# Fitting a nanobody to a strand and tail of SecB

A site that mixes exposed backbone, greasy side chains and acidic groups poses an awkward chemical problem. A binder has to cover the nonpolar surface while replacing the hydrogen bonds that polar groups would otherwise make with water. Here the target was the preprotein translocase subunit SecB from Planococcaceae, and the binder was a nanobody. Every structure described, and every gain or loss in binding, was computed rather than measured.

Target sequence: MKDPVIKFKGYSIQQMIYQKVDSKEGSPSSKLNLSCGISEDMKFGKIIITVEFINSEVQILLTVEGLFDVKGVESKESIEEFLTVNGTAIVYPYVRSIMSMVSSLDSNNAIILPTINTTNFID

Starting nanobody: QVQLVESGGGLVQPGGSLRLSCVASGFTLSDYSMNWFRQAPGKEREFVAGVYRSGWLSYYADSVKGRFTVSRDDAKNTVYLQMNSLKPEDTGVYYCKRVDKDKELNLWGQGTQVTVSS

The predicted pose of the binder on its target:
Amino acid sequence: MKDPVIKFKGYSIQQMIYQKVDSKEGSPSSKLNLSCGISEDMKFGKIIITVEFINSEVQILLTVEGLFDVKGVESKESIEEFLTVNGTAIVYPYVRSIMSMVSSLDSNNAIILPTINTTNFID
Amino acid sequence: QVQLVESGGGLVQPGGSLRLSCVASGFTLSDYSMNWFRQAPGKEREFVAGVYRSGWLSYYADSVKGRFTVSRDDAKNTVYLQMNSLKPEDTGVYYCKRVDKDKELNLWGQGTQVTVSS
């Protein structure tokens, strides 16, 4: 039985900006950016998820950081792949939840980010 | 026939910028997520960046975050890699790769050379 390469330690909100806009732009849009970080001793990793969402009424910027212990001896490239694939799968549901909760405080129509499948991010 | 063709590589000074293109033919790009990889001489290919099939989600290796931006224009069947603040360590052949759920499918481009040298 194989132990996981990364062990989730928790997440934190690094930035949350919610502001009203008066936009005449068309459909709502969102951008999501993922990046990772690995400590120099390769014992710790993080995944950073940034969401930029805008519609006719609101602009939301949200940055969430997930922290991980790295287990075993792995290459930097392998750790990056585990963080990008498995780390995102762990942290993104919290990002979805935060977006839904924050947006629903201001209206009846919560903003729900789509689901994603991380297994094929890197091929 | 299905293929990917990269272009836009070249010689650039450290701190400079390049924009790579990857043109798909023989299939509809909008159905697929796309990756960029690079390979330096004597090293294995390494992941650089990826973009989800809708374009709303992009993801990056630690070594390029904040400097590189991946994007797509599905109307032109093309994926781009904007590379800013280039370093000598970015030197290598850059490949685009179609992301396939079936691991037996394996579509790579032929690559474009990027050289960062003073």

Residues are numbered sequentially along each chain, without a standard antibody scheme. In the starting model, the binder's CDR2 and adjoining framework lay along a target strand running through Leu32 and Leu34. Binder residues from CDR1, CDR2, CDR3 and the framework surrounded the target's tail, which ends in Phe121, Ile122 and Asp123. All mutations were in the binder, and each mutant was made from and compared with the best design so far.

## 1. Trp56 to Leu

Changing Trp56 to Leu in CDR2 was predicted to impair binding. The tryptophan had rested against the target's Leu32, Pro114 and Ile116, with its backbone hydrogen-bonded to Leu32. The mutant could not be placed reliably on the target, so its contacts were unknown. Leucine is also hydrophobic, but probably could not cover the same surface as the broad indole ring.

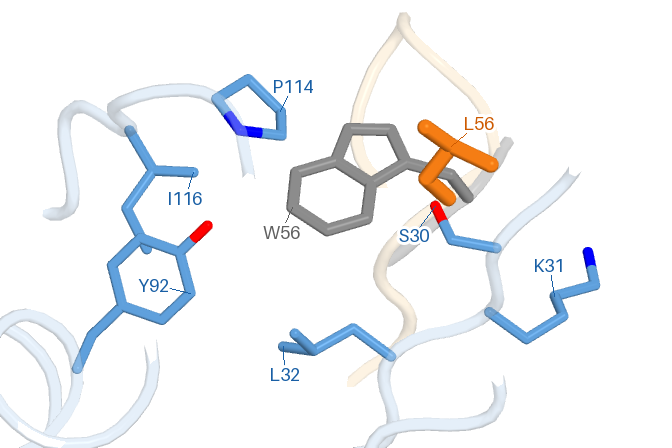
Trp56 to Leu, overlaid on the earlier pose near target Leu32, Pro114 and Ile116, with the old side chain gray, the new one orange and target residues blue. Each close-up shows one of several predicted models, with close polar atoms joined by dashes; the description keeps to bonds found in a majority of the models.

## 2. Asn35 to Met

With Asn35 changed to Met in CDR1, the nanobody was expected to be a weaker binder. The asparagine had hydrogen-bonded to the backbone of the target's Phe121 and Asp123. Methionine has no amide to do this, which may explain why no dependable binding arrangement emerged.

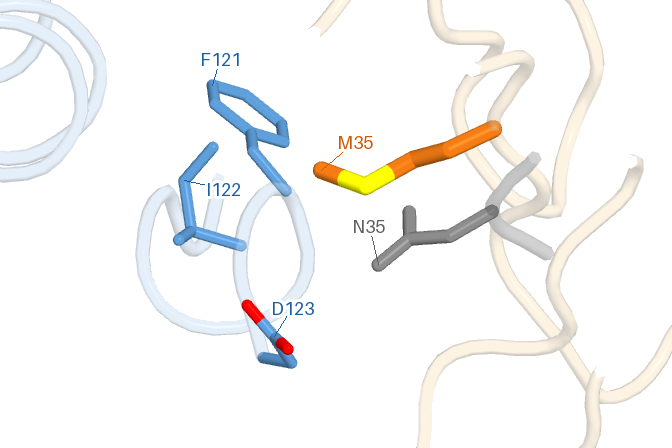
Asn35 to Met beside target Phe121, Ile122 and Asp123.

## 3. Asn35 to Leu

The mutation of Asn35 to Leu was predicted to be harmful, and left the binding geometry uncertain. Leucine is close to asparagine in size and branching, but its side chain cannot hydrogen-bond to the target's tail. Taken with the methionine mutant, this suggested that the position needed polarity as well as fit.

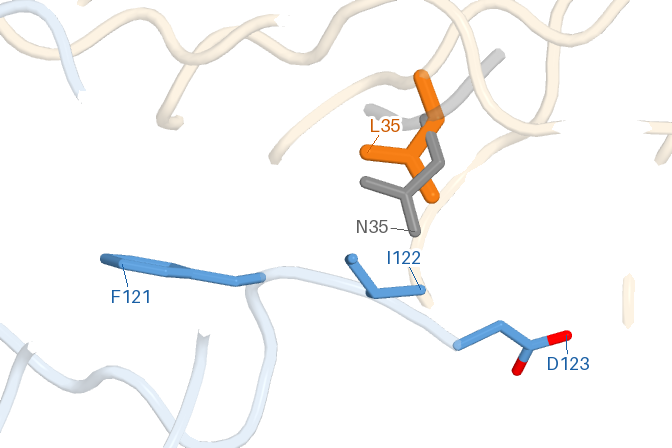
Asn35 to Leu with target Phe121, Ile122 and Asp123.

## 4. Trp56 to Phe, Asp100 to Ser and Lys101 to Thr

Combining Trp56 to Phe in CDR2 with Asp100 to Ser and Lys101 to Thr in CDR3 was predicted to impair binding. Phenylalanine offered a smaller ring to the target's Leu32, Pro114 and Ile116. The binder's Asp100 had made a backbone hydrogen bond to target Asp123 despite their like charges, while its Lys101 only grazed target Asn120. The mutant had no trustworthy pose, and no single mutation could be blamed.

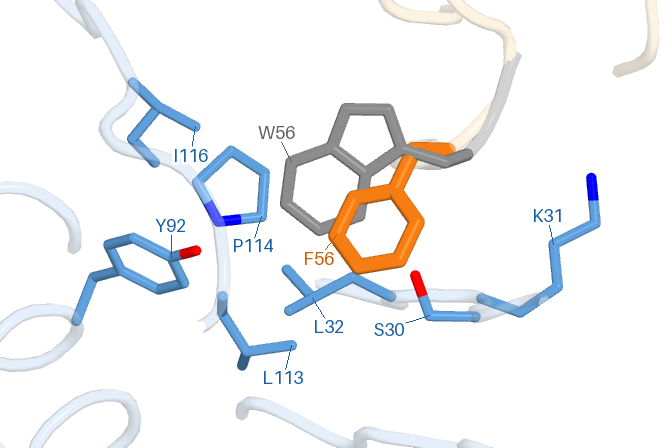
Trp56 to Phe, laid onto the earlier pose near target Leu32, Tyr92, Pro114 and Ile116.

## 5. Trp56 to Lys

The Trp56 to Lys mutant was expected to be a weaker binder. A flexible, charged chain replaced the flat ring that had covered the target's Leu32, Pro114 and Ile116, and the complex could no longer be modelled with confidence. Lost nonpolar coverage was again a plausible cause, perhaps compounded by the cost of shielding a charge from water.

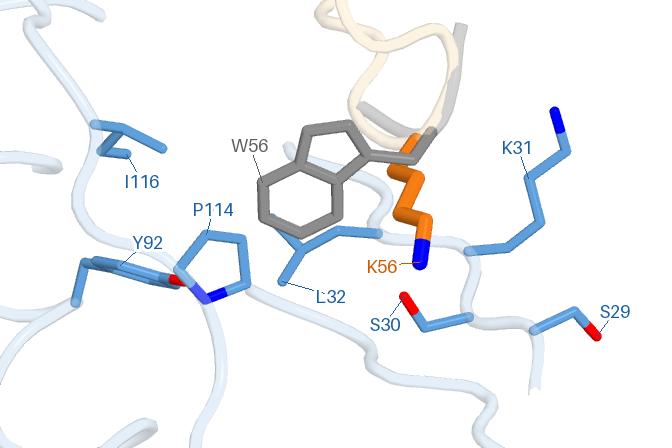
Trp56 to Lys, superposed on the earlier pose beside target Lys31, Leu32, Pro114 and Ile116.

## 6. Leu57 to Phe

Changing Leu57 to Phe in CDR2 was predicted to be harmful. The leucine had nestled among the target's Leu32, Leu34, Ile116 and Phe121. A rigid aromatic ring may have been too bulky for that hydrophobic space, although no reliable model was available to show a clash.

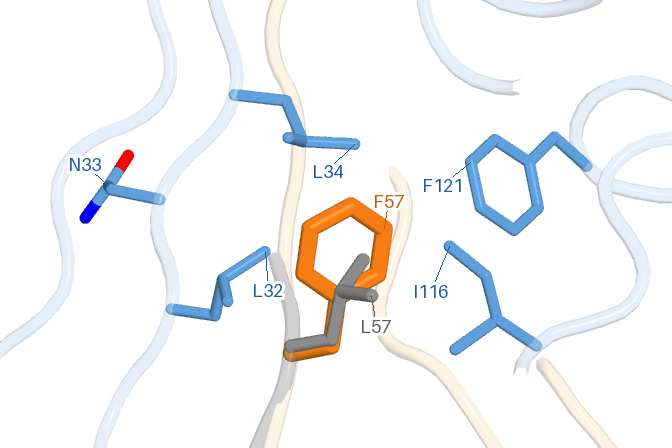
Leu57 to Phe, overlaid on the earlier pose among target Leu32, Leu34, Ile116 and Phe121.

## 7. Tyr52 to Arg

The mutation of Tyr52 to Arg in CDR2 was predicted to impair binding. The tyrosine had leaned on the target's Phe121, whereas the mutant found no convincing position. Arginine can stack on rings, but its charge and flexibility probably made it a poor substitute for this aromatic contact.

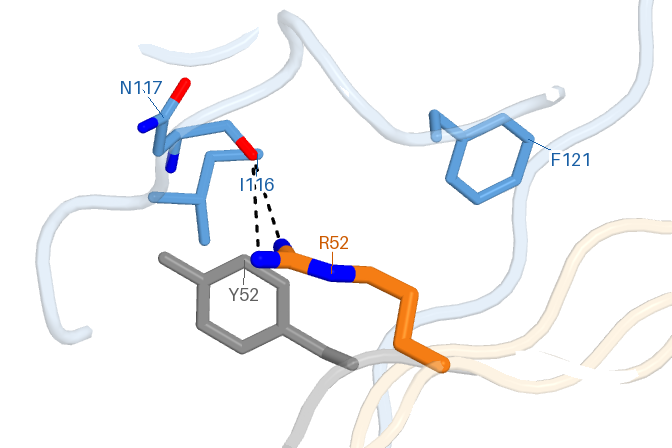
Tyr52 to Arg near target Ile116, Asn117 and Phe121.

## 8. Ser54 to Gly

Changing Ser54 to Gly in CDR2 was predicted to improve binding. Neither residue touched the target consistently, so direct contacts did not explain the gain. Elsewhere, the binder's Phe37 came against target Asp123 and its Tyr52 against target Ile116. The binder's Leu57 lost contact with target Phe121, and its Lys103 lost a salt bridge to target Asp123. Glycine's backbone freedom may have let the loop settle differently. This mutant became the best design so far.

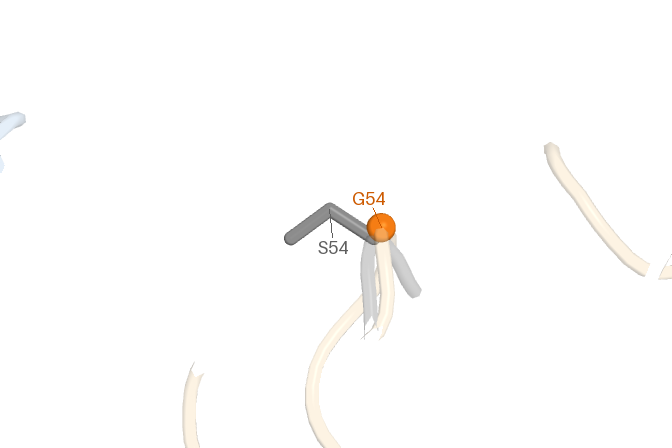
Ser54 to Gly, with no target residue near enough to be drawn.

## 9. Tyr52 to Lys, Ser58 to Glu and Tyr59 to Val

A CDR2 mutant carrying Tyr52 to Lys, Ser58 to Glu and Tyr59 to Val was expected to be a much weaker binder. Tyr52 had contacted the target's Ile116 and Phe121 and hydrogen-bonded to its Asn117 backbone. Tyr59 had covered target Leu34 and Phe121 and hydrogen-bonded to the latter's backbone, while Ser58 paired with the target strand. Removing both rings probably cost a good deal, but the mutations were not separated and the new geometry was unresolved.

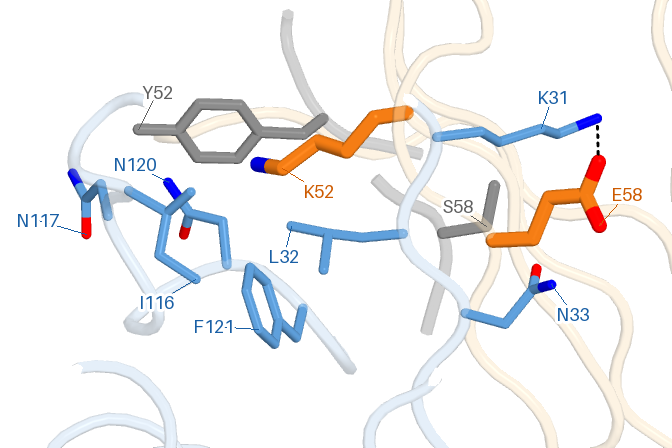
Ser58 to Glu and Tyr52 to Lys, with target Leu32, Asn33, Ile116, Asn117 and Phe121.

## 10. Trp56 to Tyr, Ser58 to Ile and Lys97 to His

Together, Trp56 to Tyr and Ser58 to Ile in CDR2 and Lys97 to His in CDR3 were predicted to be very harmful. The tryptophan had spanned the target's Leu32, Tyr92, Pro114 and Ile116, and the serine had made backbone hydrogen bonds with target Leu32 and Leu34. The lysine had formed a salt bridge with target Asp123, which a shorter, mostly neutral histidine would struggle to keep. No credible pose remained, and any of the mutations could have contributed.

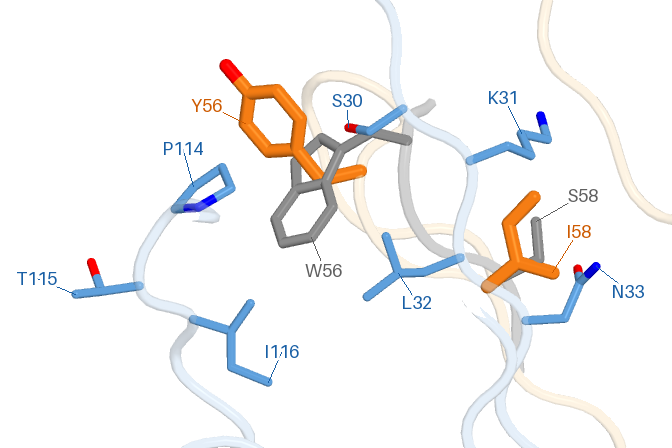
Trp56 to Tyr and Ser58 to Ile, laid onto the earlier pose near target Leu32, Asn33, Pro114 and Ile116.

## 11. Gly55 to Tyr

Changing Gly55 to Tyr in CDR2 was predicted to impair binding severely. The glycine's backbone had hydrogen-bonded to the target's Lys31, and the mutant had no well-defined placement. A large side chain may have crowded the interface or denied the loop a turn that glycine makes easily.

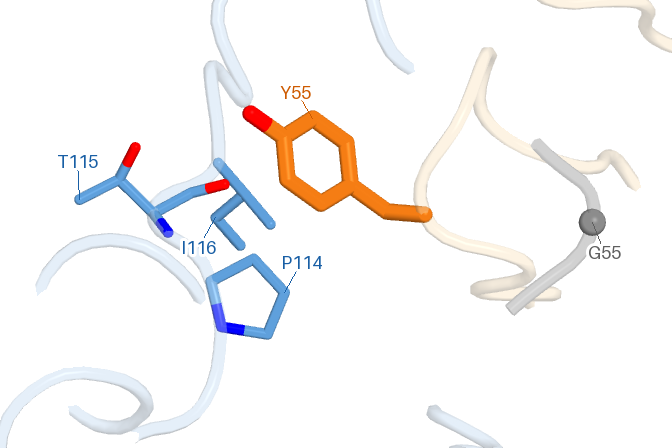
Gly55 to Tyr, superposed on the earlier pose beside target Pro114, Thr115 and Ile116.

## 12. Val99 to Lys

With Val99 changed to Lys in CDR3, the nanobody was expected to be a far weaker binder. The valine had sat against the target's Asn120. Lysine might seem suited to the nearby target Asp123, but no believable complex resulted. The compact valine may simply have fitted where a long, charged chain could not.

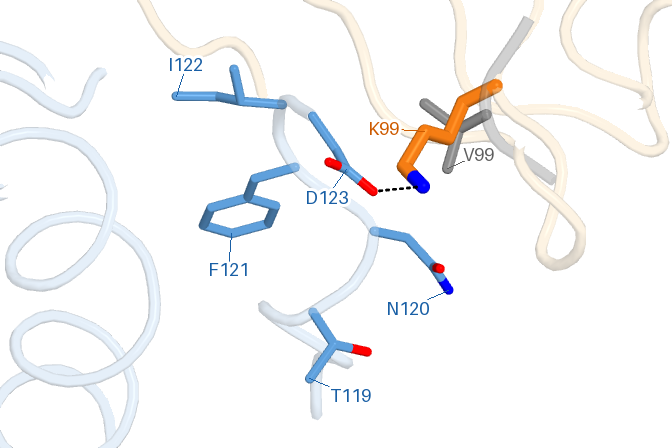
Val99 to Lys alongside target Asn120, Phe121 and Asp123.

## 13. Ser58 to Thr

The mutation of Ser58 to Thr in CDR2 was predicted to be helpful. Threonine kept serine's backbone pairing with the target's Leu32 and Leu34, and its side chain added hydrogen bonds to target Asn33 and the Leu32 backbone. Threonine also favors an extended strand, which may have steadied the pairing. Isoleucine shares that preference but has no hydroxyl, though it had only been tried alongside other mutations. Thr58 joined Gly54 in the best design so far.

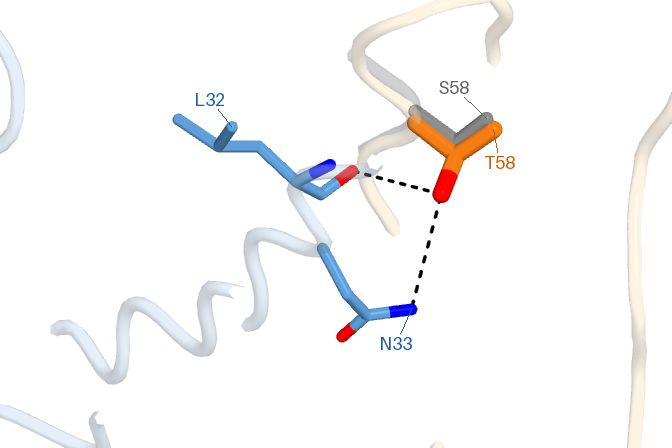
Ser58 to Thr next to target Leu32 and Asn33.

## 14. Tyr52 to Gln

Changing Tyr52 to Gln was predicted to be very harmful. The tyrosine had both touched the target's Ile116 and Phe121 and hydrogen-bonded to its Asn117 backbone. Glutamine can hydrogen-bond too, yet the mutant could not be positioned with any certainty. As with arginine, the missing aromatic ring was a likely cause.

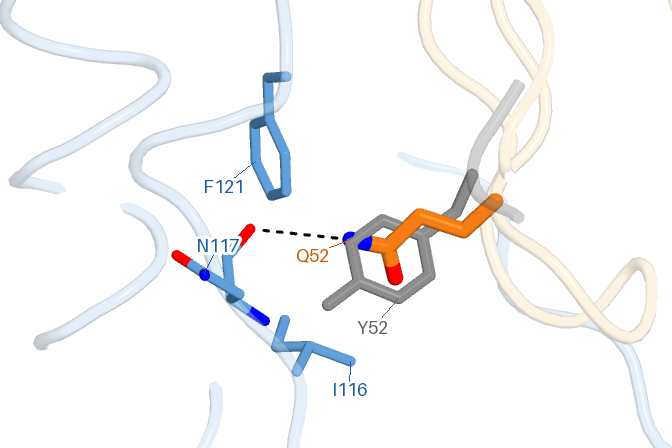
Tyr52 to Gln with target Ile116, Asn117 and Phe121.

## 15. Gly54 to Ser, Leu57 to Val and Asp100 to Ser

The combination of Gly54 to Ser and Leu57 to Val in CDR2 with Asp100 to Ser in CDR3 was expected to give a stronger binder. The restored Ser54 still made no lasting target contact. Leu57 had most recently touched the target's Leu32, Ile116 and Phe121, and valine traded Ile116 for Leu34. Ser100 only brushed target Asp123, giving up a backbone hydrogen bond but removing a pairing of like charges.

Elsewhere, the binder's Trp56 gained contact with target Ser30 and Lys31, and its Tyr59 with target Thr84. Its Asn35 and Phe37 lost their contacts with target Asp123, and its Thr58 side chain no longer bonded to the target's Leu32 backbone. A closer strand fit and less repulsion were both plausible, but no mutation could be credited alone. All were carried into the best design so far.

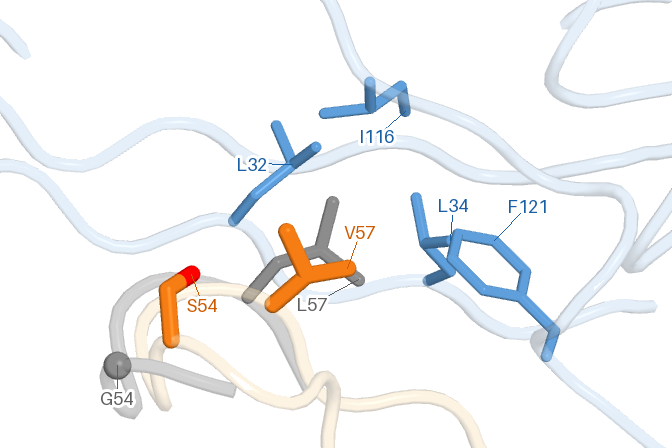
Leu57 to Val and Gly54 to Ser, with target Leu32, Leu34, Ile116 and Phe121.

## 16. Ser33 to Gln, Asn35 to Leu and Trp56 to Met

Combining Ser33 to Gln and Asn35 to Leu in CDR1 with Trp56 to Met in CDR2 was predicted to impair binding greatly. The binder's Ser33 had only skimmed target Asn120, but its Asn35 had hydrogen-bonded to the target's Phe121 backbone. Its Trp56 had covered target Ser30, Lys31, Leu32, Tyr92, Pro114 and Ile116. The lack of a reliable pose agreed with earlier mutants at positions 35 and 56, and left the effect of Gln33 unknown.

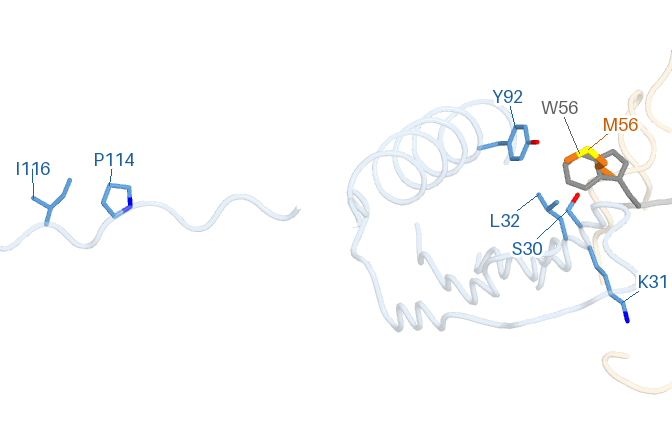
Trp56 to Met near target Ser30, Lys31, Leu32, Tyr92, Pro114 and Ile116.

## The final design

Mutant 15 was the best overall, and differed from the start by Leu57 to Val, Ser58 to Thr and Asp100 to Ser. It was expected to be a much stronger binder than the starting nanobody, although its modelled interface was only moderately confident.

Final sequence: QVQLVESGGGLVQPGGSLRLSCVASGFTLSDYSMNWFRQAPGKEREFVAGVYRSGWVTYYADSVKGRFTVSRDDAKNTVYLQMNSLKPEDTGVYYCKRVSKDKELNLWGQGTQVTVSS

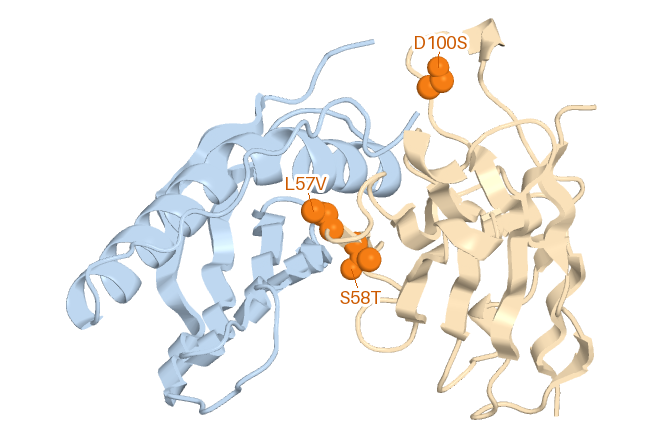
The whole final complex, with the target pale blue, the binder pale orange and side chains that differ from the start shown as orange spheres.

## What this target wants from a binder

The predictions favored backbone pairing between binder positions 56, 58 and 60 and the target's Leu32 and Leu34. Along that stretch they favored a broad tryptophan at 56, a modest aliphatic residue at 57 and a small hydroxyl-bearing residue, preferably threonine, at 58. Glycine was preferred to tyrosine at 55, while position 54 accepted glycine or serine.

Around the target's tail, the favored binder residues were an aromatic Tyr52 against target Phe121, a polar Asn35 bonding to that residue's backbone, and a compact Val99 against target Asn120. The binder's Tyr59 also covered target Phe121 and its Lys97 paired with target Asp123, but neither was changed alone. A neutral residue at 100 likewise had support only in combination. The binder's Phe47 against target Ile122 and its Lys65 along the target strand went untested, as did its Glu46 and Asp62, which lay near the like-charged target Glu77 and Glu80.

The predictions argued against shrinking Trp56, replacing the Tyr52 ring with a flexible polar chain, making position 35 nonpolar, adding aromatic bulk at 55 or 57, and placing lysine at 99.